Shaping an antibody Fv against a bacterial DUF1364 protein

The starting design was an antibody Fv, a paired VH and VL, seated across loops and helices of a bacterial DUF1364 family protein. All structures and binding outcomes described here were computational predictions, and none was measured.

Target sequence: MNWRSEKLLAAARDLPCQRCGASDGTVVAAHSNQLRDGKGRSIKAHDYRIAALCYRCHMEIDQGSKMSREERVEAWESAHRRTIGALFEAGRIVCNGR

Starting design: VH: QVQLTESGPGLVAPSQSLSITCTVSGFSLEGVEIHWVRQPPGKGLEWLVVIYNVENTGYNSALKSRLSISKDNSKSQVFLKMNSLQTDDTAMYYCARGVSMSYWGQGTTLTVSS VL: DIELTQSPATLSVTPGDSVSLSCRASQSNFGELHWYQQKSHESPRLLIKYVSTLESGIPSRFSGSGSGTDFTLSINSVETEDFGMYFCQQRQIGSATFGGGTKLEIK

Predicted structure:
């Protein structure tokens, strides 16, 4: 059902935090919490909907009480765009040509 | 309702230091990024600094040796300090909230003059 | 160092005209390109975020487009309240850059 790639998740963990820039060894591939991305009960979103986030940024974006939902989604989407871009630019993702 | 309000000394002599404060209301500062942006009279916007938290900040590279930023979440305040002021630091100083800077204060004027 | 070049510096138009304002980035920005309006004696106001997303409360006569390094703000049928300064802004991790601005003024 949802798209999965452990290689993609591993590549994202090699990036600095795509929100604050930290390279502190805590970066994870943080999945989207949005239903449109395949999020469900006990089901993570598609692996192509991830953001490389350090522990602190991940907690701030994922924990609801400190940021509005709208602001958390915006921060996550920004980090997601940068994660995908950085992986392409580093050659970790390539498009197979014809 | 989300509000940001800048306050500062207004007039400062050259070579002195600036300290200006952004006081926020209607939201918690924890986890929220705050930017400082200035605008010299009749000129464009110049980004200065962002703070995510006390350990994670980013500075305009041309000004980084003279800038520092901090915040006190319990007071809902963000502080900008700038050292070695010159007359060309005269500007309106704004604080702004968010990744896309969707909320702005009204600004506070700094004049650097003898 | 990231640079944003806005053109033209000044655009003189009659209300009812449709206009396009250009912003060119020195580097790709992953769609982290935003547009702001600043009227005389006011703070900047976010118009368009992420290239093409209209901010809540902004009239639909404003639109944004572009990709890579070339971006455009369009105003369909300029109204008298639209005169003022327009800035593009690009976000980077831990920084941001503003363009020099375009002044939209009445002809």
């Amino acid at each position: 059902m949802n798209w999965r790639s452990e290689k993609l998740l591993a590549a994202a963990r090699d990036l600095p935090c795509q929100r604050c820039g930290a390279s502190d060894g805590t970066v994870v591939a943080a999945h989207s919490n949005q239903l449109r991305d395949g999020k469900g009960r006990s089901i993570k979103a598609h692996d192509y909907r991830i953001a490389a986030l350090c522990y602190r940024c991940h907690m701030e974006i994922d924990q609801g009480s400190k940021m509005s939902r709208e602001e958390r989604v915006e921060a996550w989407e920004s980090a997601h765009r940068r994660t995908i871009g950085a992986l392409f630019e580093a050659g970790r993702i390539v498009c197979n040509g014809r | 309702q989300v509000q940001l309000t800048e306050s500062g000394p207004g007039l400062v002599a050259p070579s002195q230091s600036l300290s200006i404060t952004c006081t926020v209301s209607g939201f918690s500062l924890e986890g929220v990024e705050i930017h400082w942006v200035r605008q010299p009279p009749g000129k464009g916007l110049e980004w200065l600094v962002v703070i995510y938290n006390v350990e994670n900040t980013g500075y305009n590279s041309a000004l980084k040796s003279r800038l520092s930023i901090s915040k006190d979440n319990s007071k809902s305040q963000v502080f900008l300090k700038m050292n070695s002021l010159q007359t060309d630091d005269t500007a309106m100083y704004y604080c702004a909230r968010g990744v896309s800077m969707s909320y702005w204060g009204q600004g506070t004027t700094l004049t650097v003059s003898s | 160092d990231i640079e944003l070049t806005q053109s033209p510096a000044t655009l003189s138009v009659t209300p009812g005209d449709s206009v396009s304002l250009s912003c060119r980035a020195s580097q790709s920005n992953f769609g982290e390109l935003h547009w702001y309006q600043q009227k005389s004696h006011e703070s900047p106001r976010l118009l368009i975020k992420y290239v093409s997303t209209l901010e809540s409360g902004i009239p639909s006569r404003f639109s944004g487009s572009g990709s890579g390094t070339d971006f455009t703000l369009s105003i369909n049928s300029v109204e008298t309240e639209d005169f003022g300064m327009y800035f593009c802004q690009q976000r980077q991790i831990g920084s941001a850059t503003f363009g020099g601005g375009t002044k939209l003024e009445i002809k």

Numbering is sequential along each chain. Binder residues carry the label VH or VL, and all others belong to the target.

VH Tyr52 and VL Ile93 lay against a target loop containing Gln18, Arg19 and Cys20. Along a helical stretch, VH Arg97 paired with Glu71, VH Ser100 and VL Tyr50 hydrogen bonded to Glu74, VL Glu32 paired with Arg81, and VL Phe30 covered Arg82, Gly85 and Glu89. VH Glu30 and VH Glu55 formed salt bridges with Lys66 and Arg56, respectively. Each candidate was made from the best design so far, the baseline, and compared with it.

The first candidate, VH Ser28 to Leu with VL Arg91 to Lys, performed about the same as the baseline in silico. The leucine rested against Lys66, which the serine had only grazed. The lysine kept both the positive charge and a backbone hydrogen bond to Arg82, a type of bond that depends little on the side chain. Neither substitution was retained.

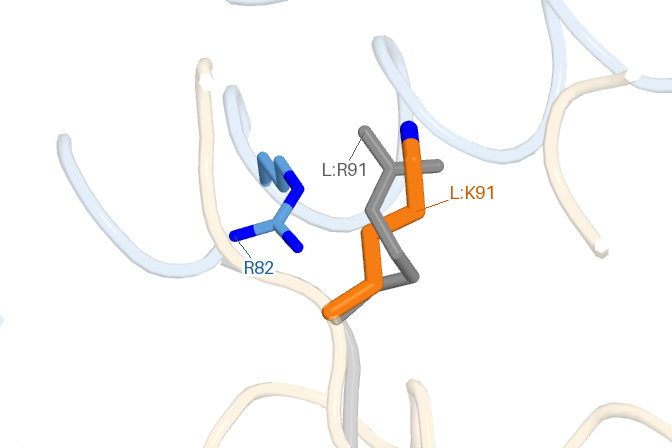
VL Arg91 to Lys is shown beside target Arg82, with the old side chain gray, the new one orange and the target's residues blue. The close-ups each come from a single predicted structure, whose polar contacts are dashed; the discussion ignores those that don't recur across predictions.

VH Val32 to Ile together with VH Arg97 to Lys was expected to help. The valine had scarcely reached Lys66, Met67 and Glu71, whereas isoleucine, one carbon larger, settled against Met67 and Glu71. The lysine preserved the salt bridge to Glu71. Better filling of space with the charge pair intact was a plausible explanation, and this candidate became the baseline.

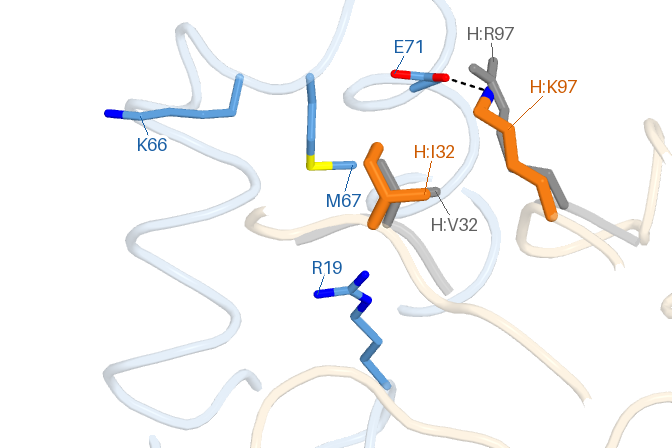
VH Val32 to Ile and VH Arg97 to Lys are shown with target Arg19, Lys66, Met67 and Glu71.

With VL Tyr50 to Asp and VL Ile93 to Phe, the design was expected to be a much weaker binder. The tyrosine had bonded to Glu74 and lain along Arg81, while the isoleucine had fitted against Gln18, Cys20 and Arg82. The candidate could not be placed reliably on the target, so its new contacts were unknown. A phenyl ring may have been too bulky between loop and helix, but that was only an inference. The baseline stood.

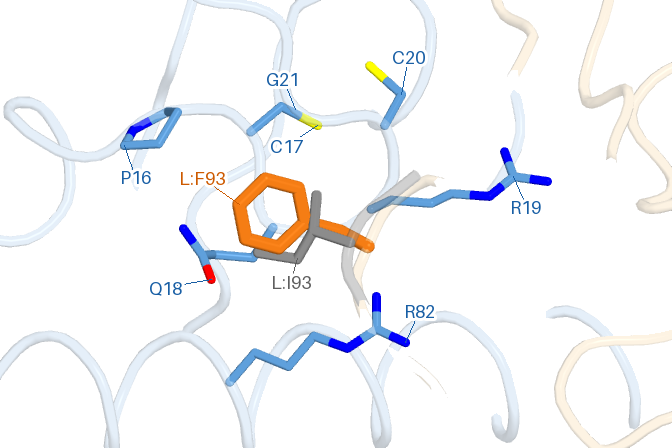
VL Ile93 to Phe is shown with the target loop from Pro16 to Gly21 and with Arg82.

The candidate carrying VH Glu55 to Asp and VL Gly94 to Gln outperformed the baseline in silico. The shorter acid lost the salt bridge to target Arg56 in this model. The glutamine, however, supplied a side chain where glycine had none, touching Cys20 and hydrogen bonding to its backbone. VL Glu32 also gained a salt bridge to Arg82. These additions may have outweighed the loss, and both substitutions were carried forward.

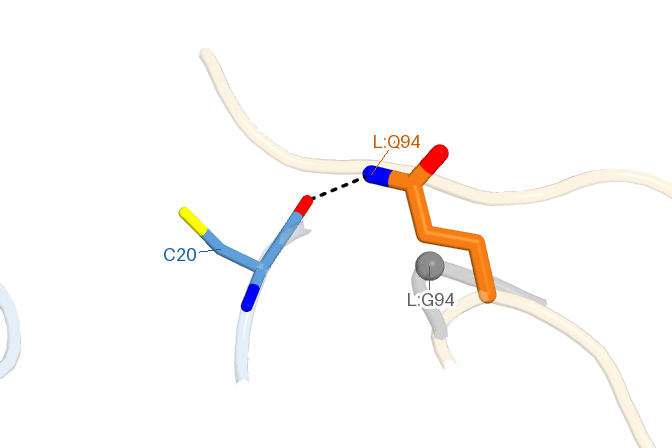
VL Gly94 to Gln is shown beside target Cys20.

Substituting VL Glu32 to Ser and VL Ile93 to Gly was expected to hurt greatly. The glutamate had bonded to Ser78 and paired with Arg82, and the isoleucine had spanned the gap from Arg82 to Gln18 and Cys20. No dependable binding arrangement emerged. Removing both a complementary charge and a nonpolar side chain probably left the area around Arg82 poorly supported, and the pair was discarded.

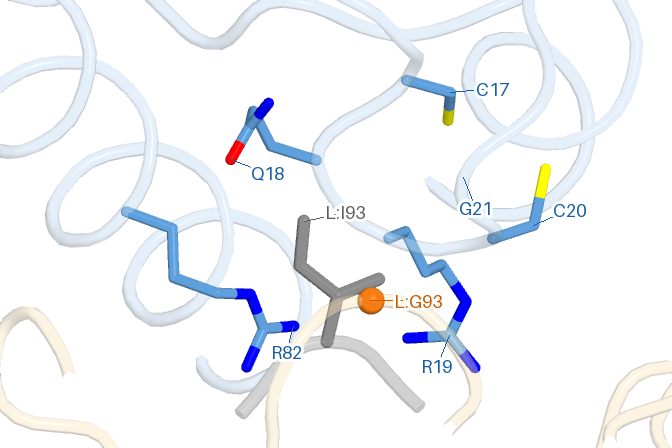
VL Ile93 to Gly is shown with target Cys17 through Gly21 and Arg82.

VL Asn29 to Thr combined with VL Ile93 to Pro gave what was expected to be a stronger binder. Neither residue at VL position 29 made a consistent target contact. The proline kept the isoleucine's partners and added Arg19, and its compact ring may also have steadied the binder loop. Elsewhere, VH Glu33 gained a salt bridge to Arg19, VL Ser28 bonded to Glu89, and VL Arg91 no longer sat close to the like charge of Arg82. The contacts pointed toward the proline, although an indirect role for the threonine remained possible. Both entered the baseline.

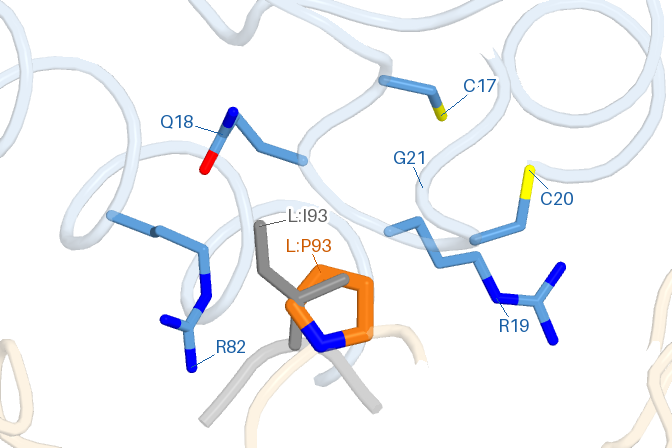
VL Ile93 to Pro is shown with target Gln18, Arg19, Cys20 and Arg82.

The pairing of VH Gly31 to Phe and VH Ser100 to Thr underperformed in silico. The phenylalanine kept the backbone hydrogen bond to Arg19 and added contacts with target Arg56, Glu60, Lys66 and Met67. The threonine lost the serine's hydrogen bond to Glu74, despite also having a hydroxyl. That loss, or the cost of burying charged groups under a nonpolar ring, may have outweighed the added surface. The baseline was kept.

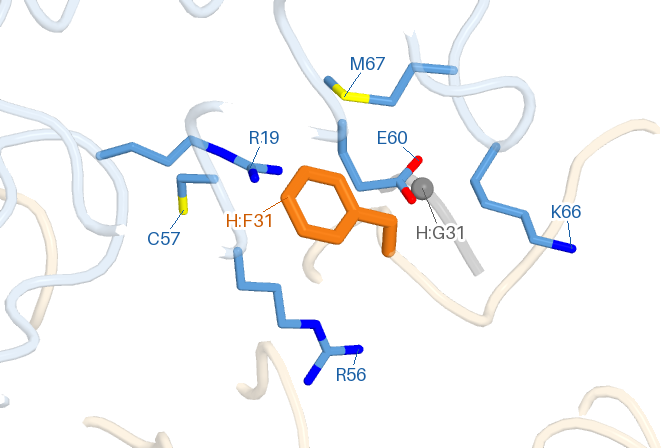
VH Gly31 to Phe is shown with target Arg19, Arg56, Glu60, Lys66 and Met67.

A candidate with VH Tyr52 to Trp and VL Phe30 to Gln was expected to bind far more weakly. Tryptophan still lay against Arg19 and Cys20 but lacked the tyrosine's hydrogen bond to the Arg19 backbone, and the VH Glu33 salt bridge disappeared. Glutamine bonded to Glu89 and touched Gly85, yet gave up the phenylalanine's contacts with Arg82 and Ala86. Small residues such as Gly85 and Ala86 leave a shallow helix surface that suits a flat ring, so both sites probably suffered. Neither change was kept.

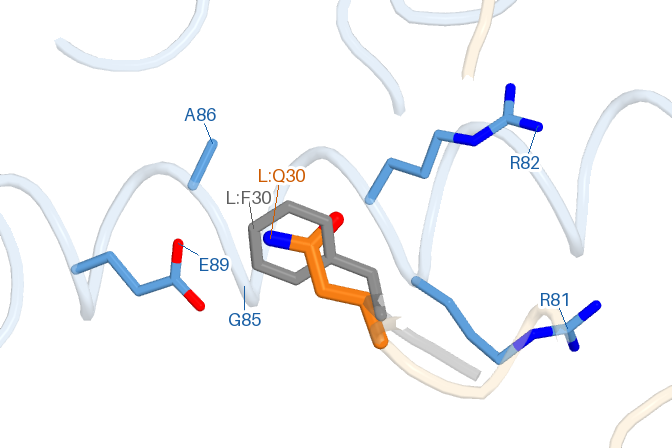
VL Phe30 to Gln is shown with target Arg82, Gly85, Ala86 and Glu89.

VH Asp55 to Glu and VL Pro93 to Ile, both returns to starting residues, underperformed by a wide margin in silico. The aspartate did pair with target Arg56 in the current baseline, and glutamate did the same. Isoleucine lost the Arg19 contact, and the VH Glu33 salt bridge and the VL Ser28 bond to Glu89 went too. This reversal of the earlier gains supported a role for proline without isolating it. The baseline was unchanged.

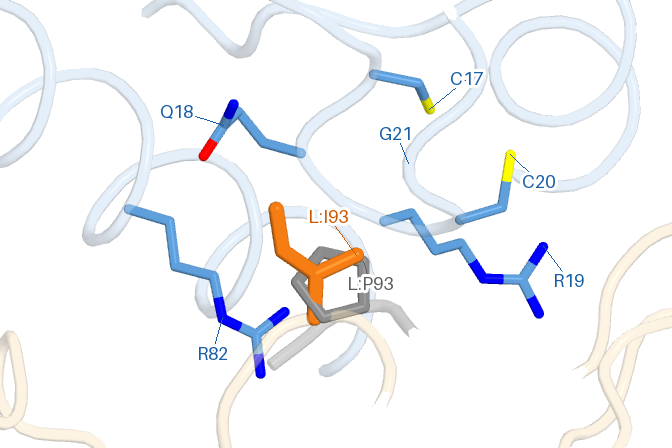
VL Pro93 to Ile is shown with target Gln18, Arg19, Cys20 and Arg82.

Changing VH Val99 to Ile and VH Ser100 to Leu was expected to hurt severely. The valine had rested on Glu74 and Ala75, but the isoleucine met Arg19 instead. Leucine could not replace the serine's hydrogen bond to Glu74 and found no lasting partner. Several contacts elsewhere also vanished, suggesting that the larger side chains had disturbed the seating of the Fv. The candidate was set aside.

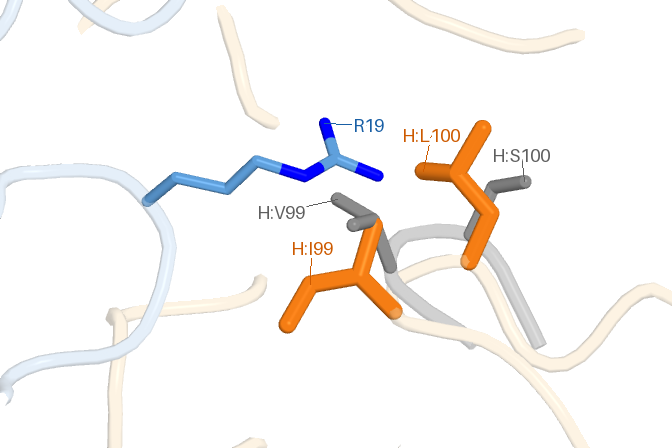
VH Val99 to Ile and VH Ser100 to Leu are shown near target Arg19, with the old binder overlaid on the new pose.

The combination of VH Asn53 to Tyr and VH Asn56 to Arg outperformed the baseline in silico. The asparagines had touched target Arg56 and Cys20, respectively. The tyrosine now hydrogen bonded to Arg19 and lay against Cys20, Arg56 and Cys57, while the new arginine extended across Cys20 to Ala22. Longer side chains with polar tips seemed to suit this mixed surface, covering more of it while still offering hydrogen bonds. This became the new baseline.

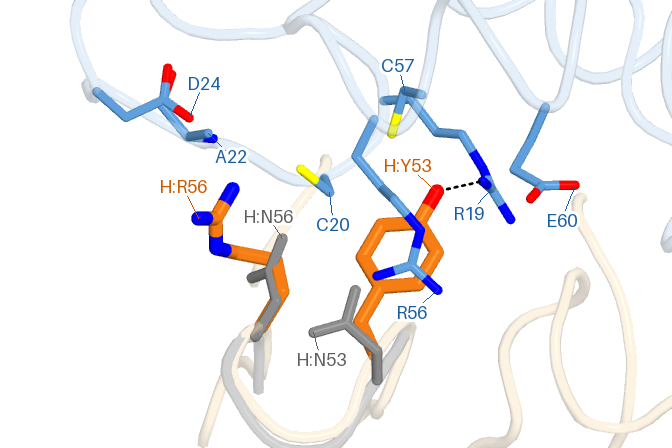
VH Asn53 to Tyr and VH Asn56 to Arg are shown with target Arg19, Cys20, Ala22, Arg56 and Cys57.

VH Glu33 to Thr with VL Tyr50 to Phe produced a design expected to be a far weaker binder. The short, neutral threonine gave up the salt bridge to Arg19. Phenylalanine stayed against Glu74 but had no hydroxyl to bond with it, and it touched Ser78 in place of Arg81. A new salt bridge from VL Lys49 to Glu74 apparently did not compensate, and the baseline stayed.

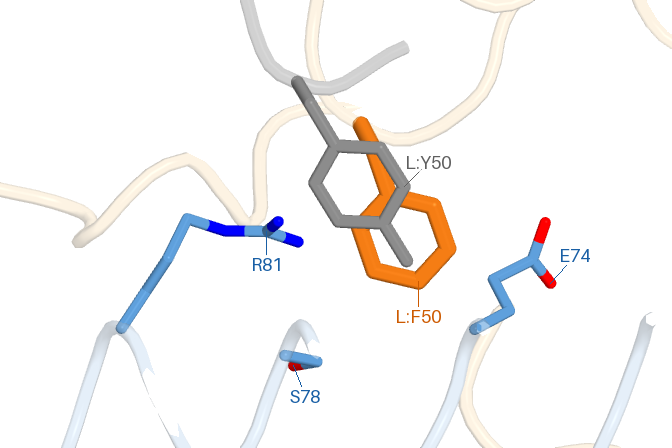
VL Tyr50 to Phe is shown with target Glu74, Ser78 and Arg81.

Together, VH Arg56 to Tyr and VL Phe30 to Gln were expected to hurt. The tyrosine kept the arginine's contacts and added hydrogen bonds to the backbone of Gly21 and Ala22. The glutamine retained only Gly85 from the patch that phenylalanine had covered, and the salt bridge between VH Glu30 and Lys66 was lost. Reduced helix coverage was a plausible cause, though the tyrosine could not be cleared. Both were dropped.

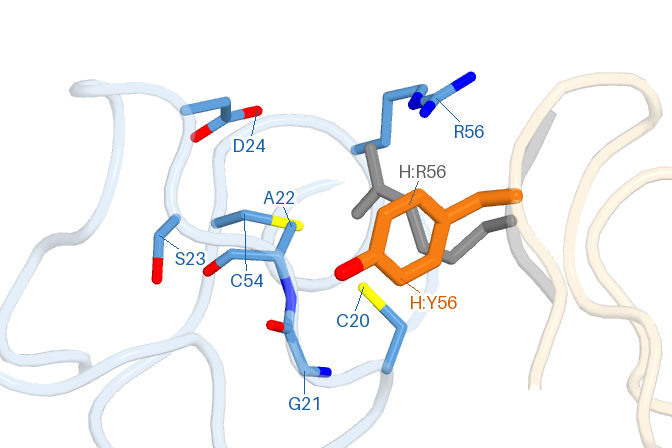
VH Arg56 to Tyr is shown with target Cys20, Gly21 and Ala22.

When VH Tyr53 to Asp was paired with VH Arg56 to Tyr, the candidate underperformed heavily in silico. Aspartate formed a salt bridge with target Arg56 but surrendered the hydrogen bond to Arg19 and the contacts with Cys20 and Cys57. The new tyrosine touched Cys20 and Ala22, as the arginine had, this time without backbone bonds. A charge pair seemed a poor exchange for the broad reach of VH Tyr53, and the baseline held.

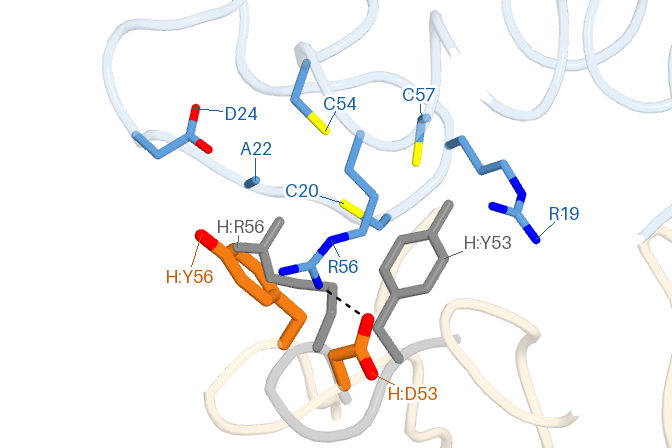
VH Tyr53 to Asp and VH Arg56 to Tyr are shown with target Arg19, Cys20, Ala22, Arg56 and Cys57.

VH Ser28 to Arg with VL Tyr50 to Asp was expected to make little difference. The arginine kept the Lys66 contact and bonded to the backbone of Ser65. Aspartate exchanged the tyrosine's bond to Glu74 for a salt bridge with Arg81, while VL Lys49 paired with Glu74 and VL Glu32 lost its pairing with Arg82. These changes may have balanced, and neither substitution was adopted. Tolerance of aspartate here suggested that VL Phe93 had been the larger problem in their earlier pairing, although the surrounding design differed.

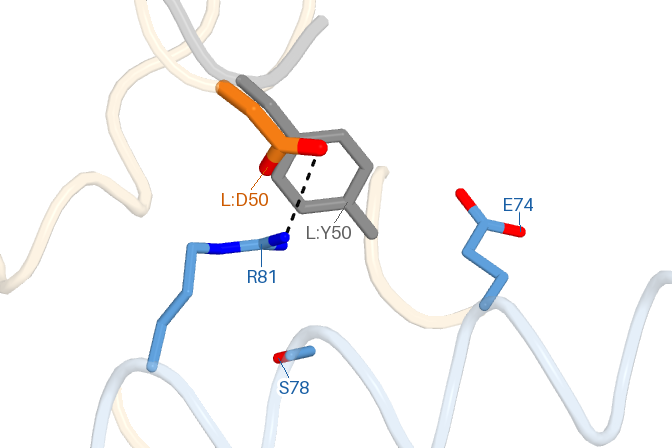
VL Tyr50 to Asp is shown with target Glu74, Ser78 and Arg81.

The best design overall carried VH Val32 to Ile, VH Asn53 to Tyr, VH Glu55 to Asp, VH Asn56 to Arg and VH Arg97 to Lys, along with VL Asn29 to Thr, VL Ile93 to Pro and VL Gly94 to Gln. Its interface was confidently modelled, and it was expected to be a much stronger binder than the start.

Final design: VH: QVQLTESGPGLVAPSQSLSITCTVSGFSLEGIEIHWVRQPPGKGLEWLVVIYYVDRTGYNSALKSRLSISKDNSKSQVFLKMNSLQTDDTAMYYCAKGVSMSYWGQGTTLTVSS VL: DIELTQSPATLSVTPGDSVSLSCRASQSTFGELHWYQQKSHESPRLLIKYVSTLESGIPSRFSGSGSGTDFTLSINSVETEDFGMYFCQQRQPQSATFGGGTKLEIK

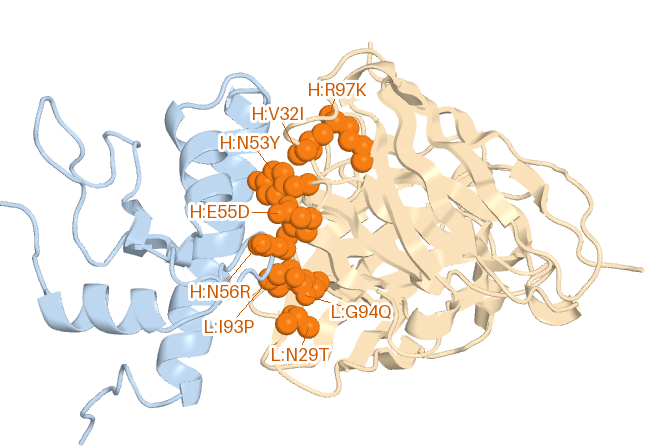
The whole final complex is shown with the target pale blue, the binder pale orange and the side chains that differ from the start as orange spheres.

Because substitutions came in pairs, the lessons for single positions remained inferences. Around the target's Arg19 and Cys20, the predictions favored close coverage with polar anchors: tyrosines at VH 52 and 53, an acid at VH 33, arginine at VH 56, compact proline at VL 93 and glutamine at VL 94. Along the helical stretch, they favored isoleucine at VH 32 and a positive charge at VH 97 beside Glu71, and small valine and serine at VH 99 and 100 against Glu74. They also favored tyrosine or possibly aspartate at VL 50, an acid at VL 32 facing Arg81 and Arg82, and an aromatic ring at VL 30 over Gly85 and Ala86.

The predictions disfavored designs with more bulk at VH 31, 99 or 100, phenylalanine or glycine at VL 93, glutamine at VL 30, or the loss of polar partners for Arg19 and Glu74. Added contact near Lys66 brought no clear predicted benefit. The favored designs extended their hold on the Arg19 loop while keeping the helical stretch covered and its charges paired.